Editing a nanobody against a Gemmatimonadota lipoprotein

Our target is a lipoprotein, or possibly one domain of it, from a Gemmatimonadota bacterium. The site spans strand, helix and loop, and mixes tyrosines and aliphatic side chains with both kinds of charge.

Here is the target: MQSYFRCLAMISVLALGACASGSGGSSAPRSNPNQIVAAELTGQYSTMSVYEAIGRLRPTWFRTRATEAEAVARVDNQNYGLSYLRSLPAEDVATLNFVNRRDATFRFGGRWDGPVIQVTTLRR

And here is our starting binder, a nanobody: QVQLVESGGGLVQPGGSLRLSCAASGFTFSSRDAGWFRQDPGKEREFVAALTGSTGSTAYADSVKGRFTISRDNAKNTLYLQMNNPKPEDTAVYYCARLLPLPPDLEGVRAAYWGQGTQVTVSS

The predicted pose of the binder on its target:
Amino acid sequence: MQSYFRCLAMISVLALGACASGSGGSSAPRSNPNQIVAAELTGQYSTMSVYEAIGRLRPTWFRTRATEAEAVARVDNQNYGLSYLRSLPAEDVATLNFVNRRDATFRFGGRWDGPVIQVTTLRR
Amino acid sequence: QVQLVESGGGLVQPGGSLRLSCAASGFTFSSRDAGWFRQDPGKEREFVAALTGSTGSTAYADSVKGRFTISRDNAKNTLYLQMNNPKPEDTAVYYCARLLPLPPDLEGVRAAYWGQGTQVTVSS
């Protein structure tokens, strides 16, 4: 029974954790304002739709400029109305990228009347 | 973790019947769109049938309409494909899939997760 608690005597390792917490500004990697990655979609976001998750993490992606149309949801290589993201589970997403109107023409070709939310889905 | 496990494949006589089952873990069929695909050797996977999670609406490939029925048992978290009046051309490996949300026109039905497949052979 006492030898069990040699591992519990390593609970003084909890004191090491307290010392390490001296850097209370331990930062997550800097987020890209035009991208959401799967790591950001964990925890409370995993049960949300993509639409809800974007609204919490990057609400400015939904702002429509006066001279532009509403964003298009581009899921892999298919285009949908923005409302499609309300049914798309965040857990199925690898990345989300905000692509402004100008860059969308450059990147995808064709004509775009507003920005694109590029969704890359997980393959399992 | 999402898993899909098919069962119920085997040899069936033309004009007989066979029921495929797909047990799911890591999600519920009542909360996600799901379906069946099939694949002949050397060909692309072909859509067979789909079932919406929220509404229970169904869709079928023209080649199986009227002969195959998709259904689910929410208590068992199991998806079914009832194959009535099978034909030799129905011989294939059948795959259960959890789908991305079904588009309104059913163009480009896409899987997010696949099962291992179960062989169905219709004797000639």

Numbering is sequential along each chain, with no antibody scheme. The site takes in target V75 to Y80, a largely helical stretch from Y84 to D92, and T121 to R124 at the chain's end. Every structure and outcome here is computed rather than measured. We compare each mutant with the parent, meaning the best design so far, and edits are always to the binder.

1. We begin with T28A+P103S+A112L. In CDR1, T28 has no lasting contact. In CDR3, P103 grazes target Y80, and A112 grazes target D92 and L122 to R124. This form is predicted to grip the target more tightly, and becomes the parent. S103 now rests against target Y84 and L112 against target D92, while A28 stays clear. The larger leucine may fill space that alanine leaves open, but we cannot credit any one edit.

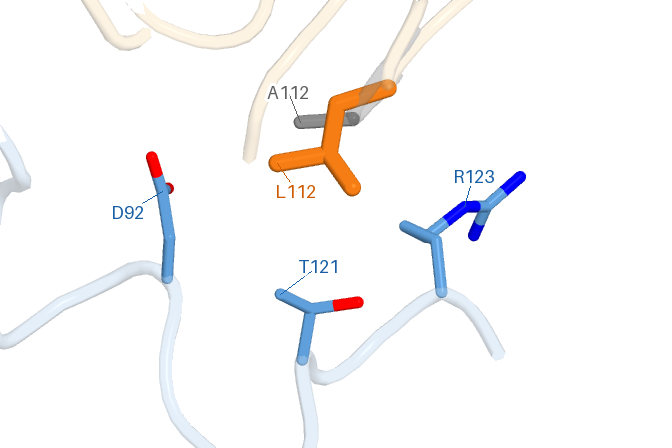
A112L with target D92, T121 and R123, showing the old side chain in gray, the new one in orange and target residues in blue. Here and below, any dashes link polar atoms that lie close in one sampled model; a bond that most other predictions lack is treated as absent in the text.

2. Next is L100Y+L106M+R110N+Y113R, all in CDR3. L100 brushes target Y84, L88 and T121, L106 lies against target Y80, R110 forms a salt bridge with target D76, and Y113 brushes target D92. Modeling suggests that the binder loses much of its affinity, so we keep the parent. No reliable pose emerges. Crowding at binder position 100 is one possible cause among several.

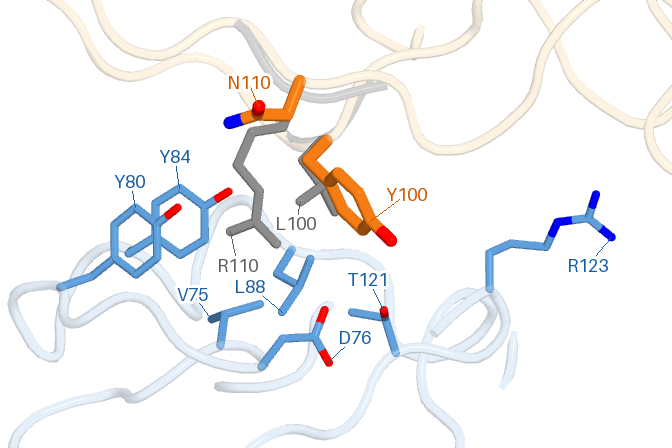
L100Y+R110N laid onto the parent's pose, with target V75, D76, Y80, Y84, L88, T121 and R123.

3. A111Y puts a large aromatic ring at a CDR3 position where alanine has no persistent contact. The edit is computed to be strongly unfavorable for binding, and is set aside. The mutant cannot be placed with confidence. Perhaps the ring disturbs this version of the loop, but the contacts offer no explanation.

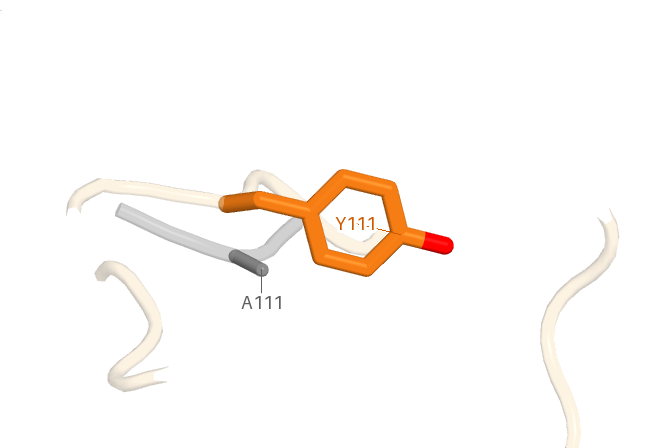
A111Y, with no target residue near enough to draw.

4. Now take P103's replacement a step further with S103R+R110Q. In the parent, S103 leans on target Y84 and R110 pairs with target D76. The binder bearing these edits is predicted to stick better than the parent, and we carry both forward. R103 lies against target Y80 and Y84. Q110 gives up the salt bridge, but meets target Q78 and hydrogen bonds to target Y80 and the backbone of target V75. Arginine's reach and glutamine's ability to both donate and accept hydrogen bonds may each suit this patch.

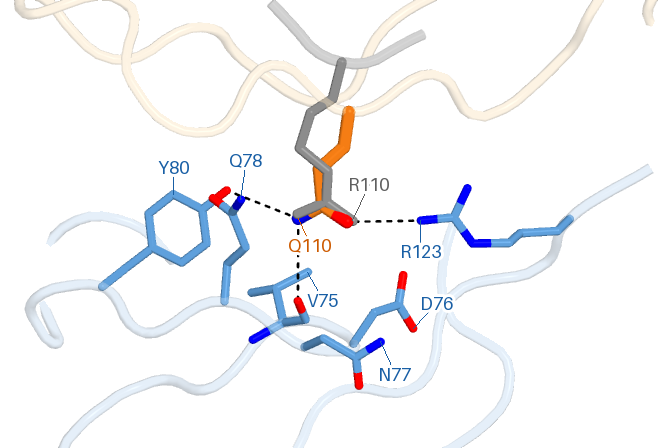
R110Q with target V75, D76, N77, Q78, Y80 and R123.

5. We try A111Y on this new parent, where the alanine still has no stable partner on the target. Predicted affinity goes down sharply, and the parent stays. There is no dependable pose to inspect, so the edits at binder positions 103 and 110 apparently do not suffice to accommodate the ring.

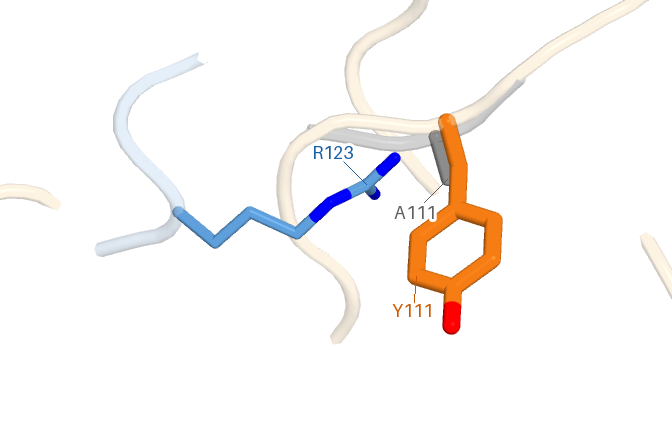
A111Y with target R123.

6. L112I moves the branch point of the CDR3 side chain that sits against target D92. This form is expected to grip about as tightly as the parent, so we retain leucine. I112 still meets target D92, and adds contact with target L122 and a backbone-to-backbone hydrogen bond with target R124. Extra contacts need not mean a better design, and the two equally sized side chains seem interchangeable here.

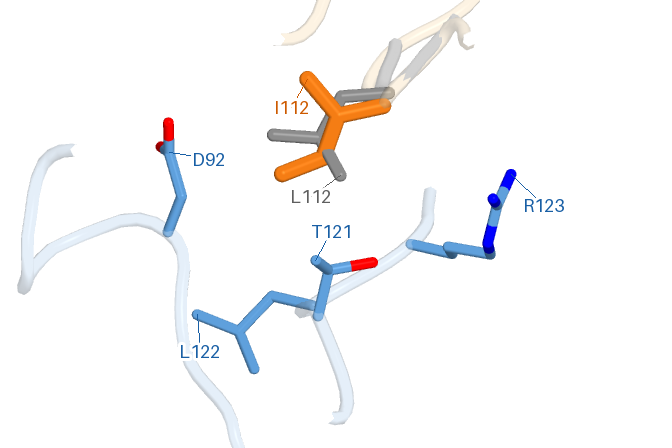
L112I with target D92, T121, L122 and R123.

7. Consider P101E+G108L+Y113S in CDR3. P101 nestles against target Y84, S87 and L88, with its backbone hydrogen bonded to that tyrosine. The G108 backbone bonds to target Y80, and Y113 rests on target R124. Modeling suggests a large loss of affinity, and we discard the mutant. Its pose is uncertain. Replacing a rigid, nonpolar proline with a charge could be costly, though the other edits may contribute.

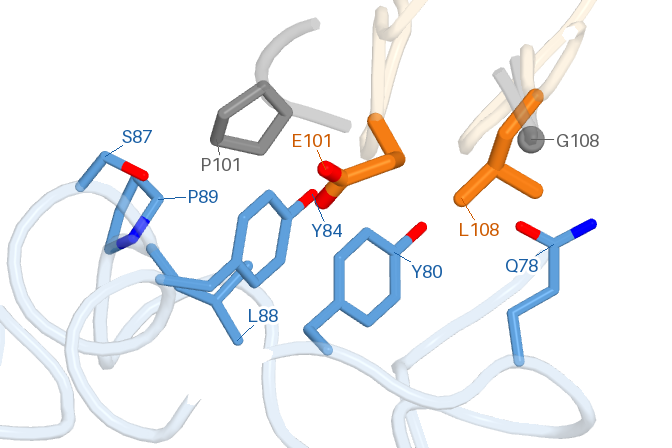
P101E+G108L laid onto the parent's pose, with target Q78, Y80, Y84, S87, L88 and P89.

8. L112V shortens the side chain that meets target D92. It is predicted to be strongly unfavorable for binding, so leucine stays. No trustworthy pose remains, and the cause is unclear. Isoleucine also branches beside the backbone and is tolerated, while the starting design docks with the smaller alanine, so neither branching nor size alone accounts for it.

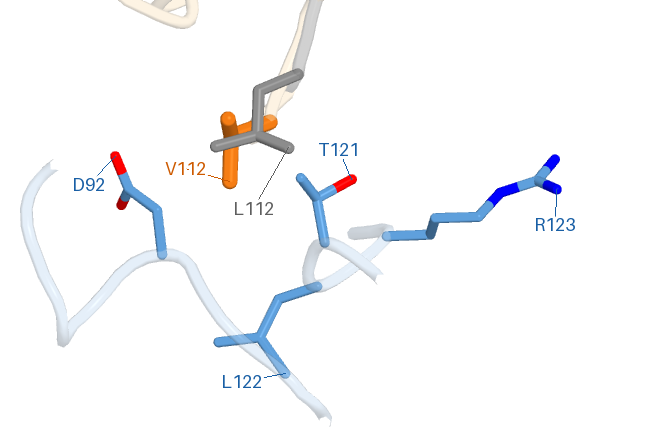
L112V with target D92, T121, L122 and R123.

9. R32L+L100I spans two loops. In CDR1, R32 lies against target P89 and forms a salt bridge with target E91. In CDR3, L100 contacts target T121. This binder is modeled to stick far worse than the parent, and is dropped. We get no clear placement. Leucine cannot make that salt bridge, which is a plausible cause, but the reshaped side chain at position 100 may matter too.

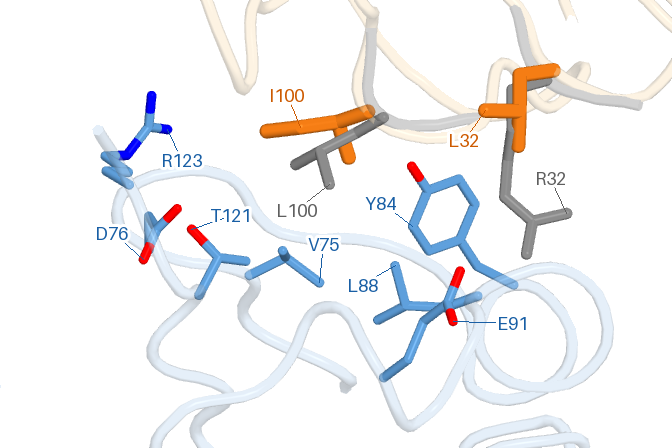
R32L+L100I laid onto the parent's pose, with target residues including Y84, L88, E91 and T121.

10. We move to L100V+E107D+G108D+Q110A. L100 meets target T121, E107 skims target Q78, and the G108 backbone bonds to target Y80. Q110 engages target V75, Q78 and Y80. Predicted affinity falls steeply, leaving the parent in place. Without a credible pose we can only infer why: alanine lacks glutamine's hydrogen-bonding amide, valine has less reach than leucine, and aspartate may restrict a backbone that glycine leaves free.

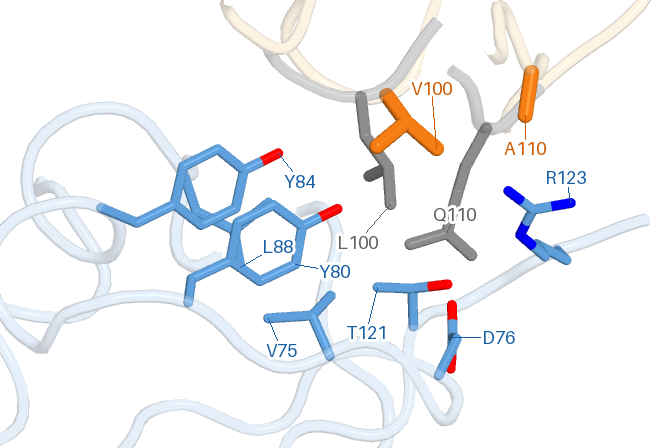
L100V+Q110A with target V75, D76, Y80, Y84, L88, T121 and R123.

11. R98G removes the CDR3 side chain that forms a salt bridge with target D92. This form is predicted to grip far less tightly, and we keep arginine. The mutant has no well-defined pose. This single edit shows that the position matters, probably through charge pairing, although glycine may also loosen the base of the loop.

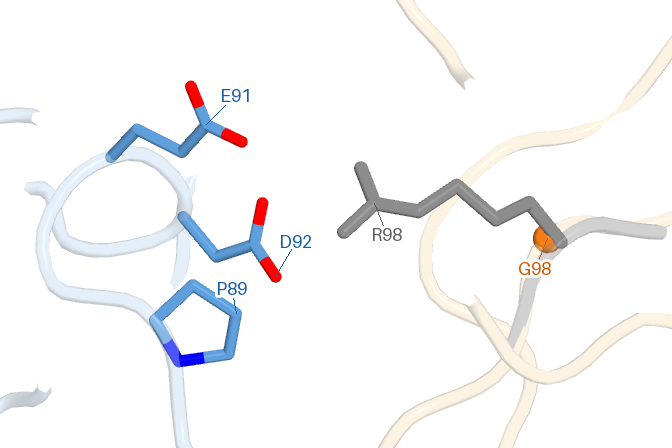
R98G with target P89, E91 and D92.

12. E107R reverses the charge of a CDR3 residue that only skims target Q78. Modeling suggests that the binder gains affinity, and this becomes the parent. R107 makes no lasting contact, so direct interactions do not explain the gain. A longer-range electrostatic effect is possible.

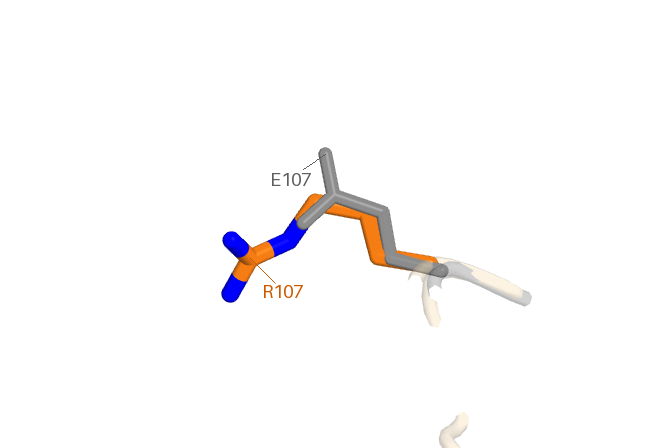
E107R, with no target residue near enough to draw.

13. L106F places an aromatic ring at a CDR3 position that, in this parent, has no sustained contact. The edit is computed to be favorable for binding, and we keep it. F106 also stays off the target, but binder R103 gains a hydrogen bond to target Q78. The ring may therefore act indirectly, by shaping the loop.

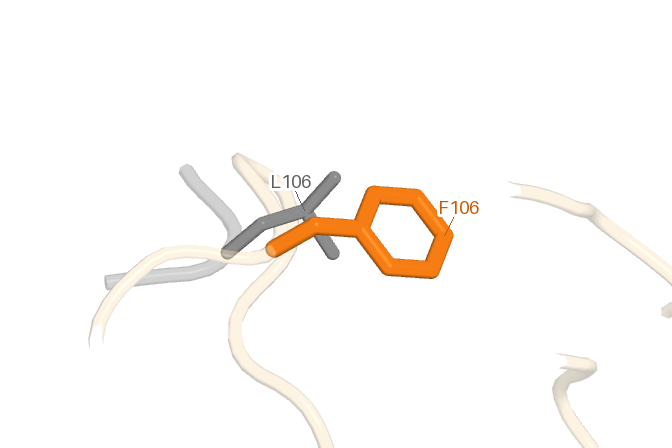
L106F, with no target residue near enough to draw.

14. Next comes R98K+P101M+R103W. R98 pairs with target D92, and P101 fits against target Y84, S87 and L88. R103 rests on target Y80 and hydrogen bonds to target Q78 and the backbone of target N79. This binder is expected to stick far worse than the parent, and is not kept. Its position on the target is unresolved. Lysine has less reach than arginine, methionine lacks proline's rigidity, and tryptophan offers fewer hydrogen bond donors, so any of them could be responsible.

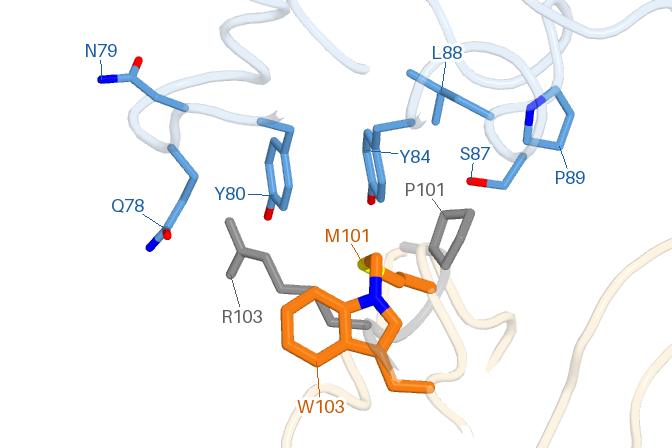
P101M+R103W with target Q78, N79, Y80, Y84, S87, L88 and P89.

15. Here is G108L alone. In the current parent, the glycine backbone hydrogen bonds to target Q78. Predicted affinity goes down, so glycine stays. L108 only grazes target Q78, N79 and Y80. Binder R103 loses its hydrogen bonds to target Q78 and N79, and binder A111 loses its backbone bond to target R123. A bulky side chain here seems to displace neighboring parts of CDR3.

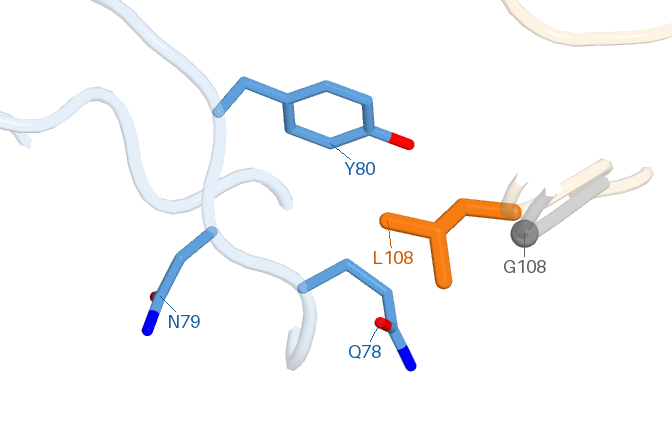
G108L with target Q78, N79 and Y80.

16. Now consider A28T+A34T+A111Y+Y113R. Neither CDR1 alanine has a lasting contact, the A111 backbone bonds to target R123, and Y113 lies against target R124. This form is predicted to grip more tightly, and we adopt it. The threonines stay off the target, while Y111 and R113 preserve their predecessors' contacts. Binder R98 gains a salt bridge with target E91, and binder L112 loses contact with target T121. So the tyrosine that twice proves costly now fits. Its companion edits or the intervening changes at binder positions 106 and 107 may permit it, but we cannot say that it helps in itself.

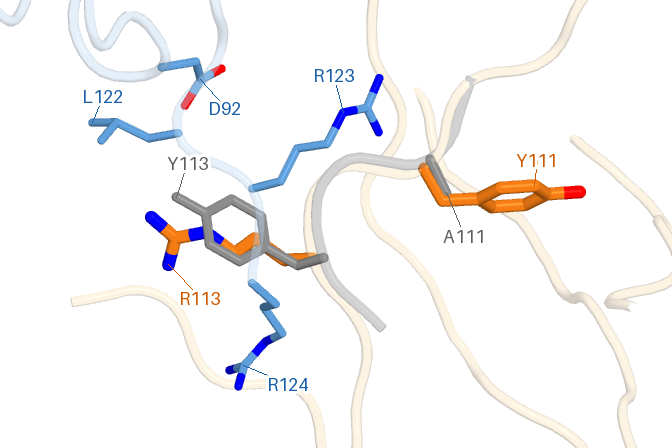
A111Y+Y113R with target D92, L122, R123 and R124.

That mutant is our best overall, and is predicted to bind far better than the start. With position 28 back to threonine, it carries A34T+P103R+L106F+E107R+R110Q+A111Y+A112L+Y113R.

Its sequence is: QVQLVESGGGLVQPGGSLRLSCAASGFTFSSRDTGWFRQDPGKEREFVAALTGSTGSTAYADSVKGRFTISRDNAKNTLYLQMNNPKPEDTAVYYCARLLPLRPDFRGVQYLRWGQGTQVTVSS

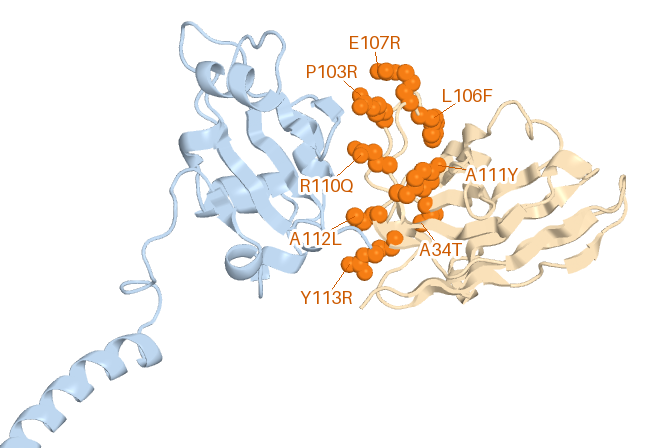
The final complex, with the target pale blue, the binder pale orange and side chains that differ from the start as orange spheres.

What does this target want? The predictions favor arginines at binder positions 32 and 98, facing target E91 and D92. They favor nonpolar L100 against target T121, and P101 against target Y84, S87 and L88. Along target V75 to Y80, they favor long hydrogen-bonding side chains, binder R103 and Q110, with glycine at 108. The target's chain end is held by binder residues 111 to 114 through packing and backbone hydrogen bonds, with leucine or isoleucine preferred at 112. Binder F106 and R107 appear to help indirectly.

The predictions argue against removing the side chain at binder position 98, adding bulk at 108, or using valine at 112. Replacements at 32, 100 and 101 also look risky, though we see them only in combinations, and tyrosine at 111 depends on the sequence around it.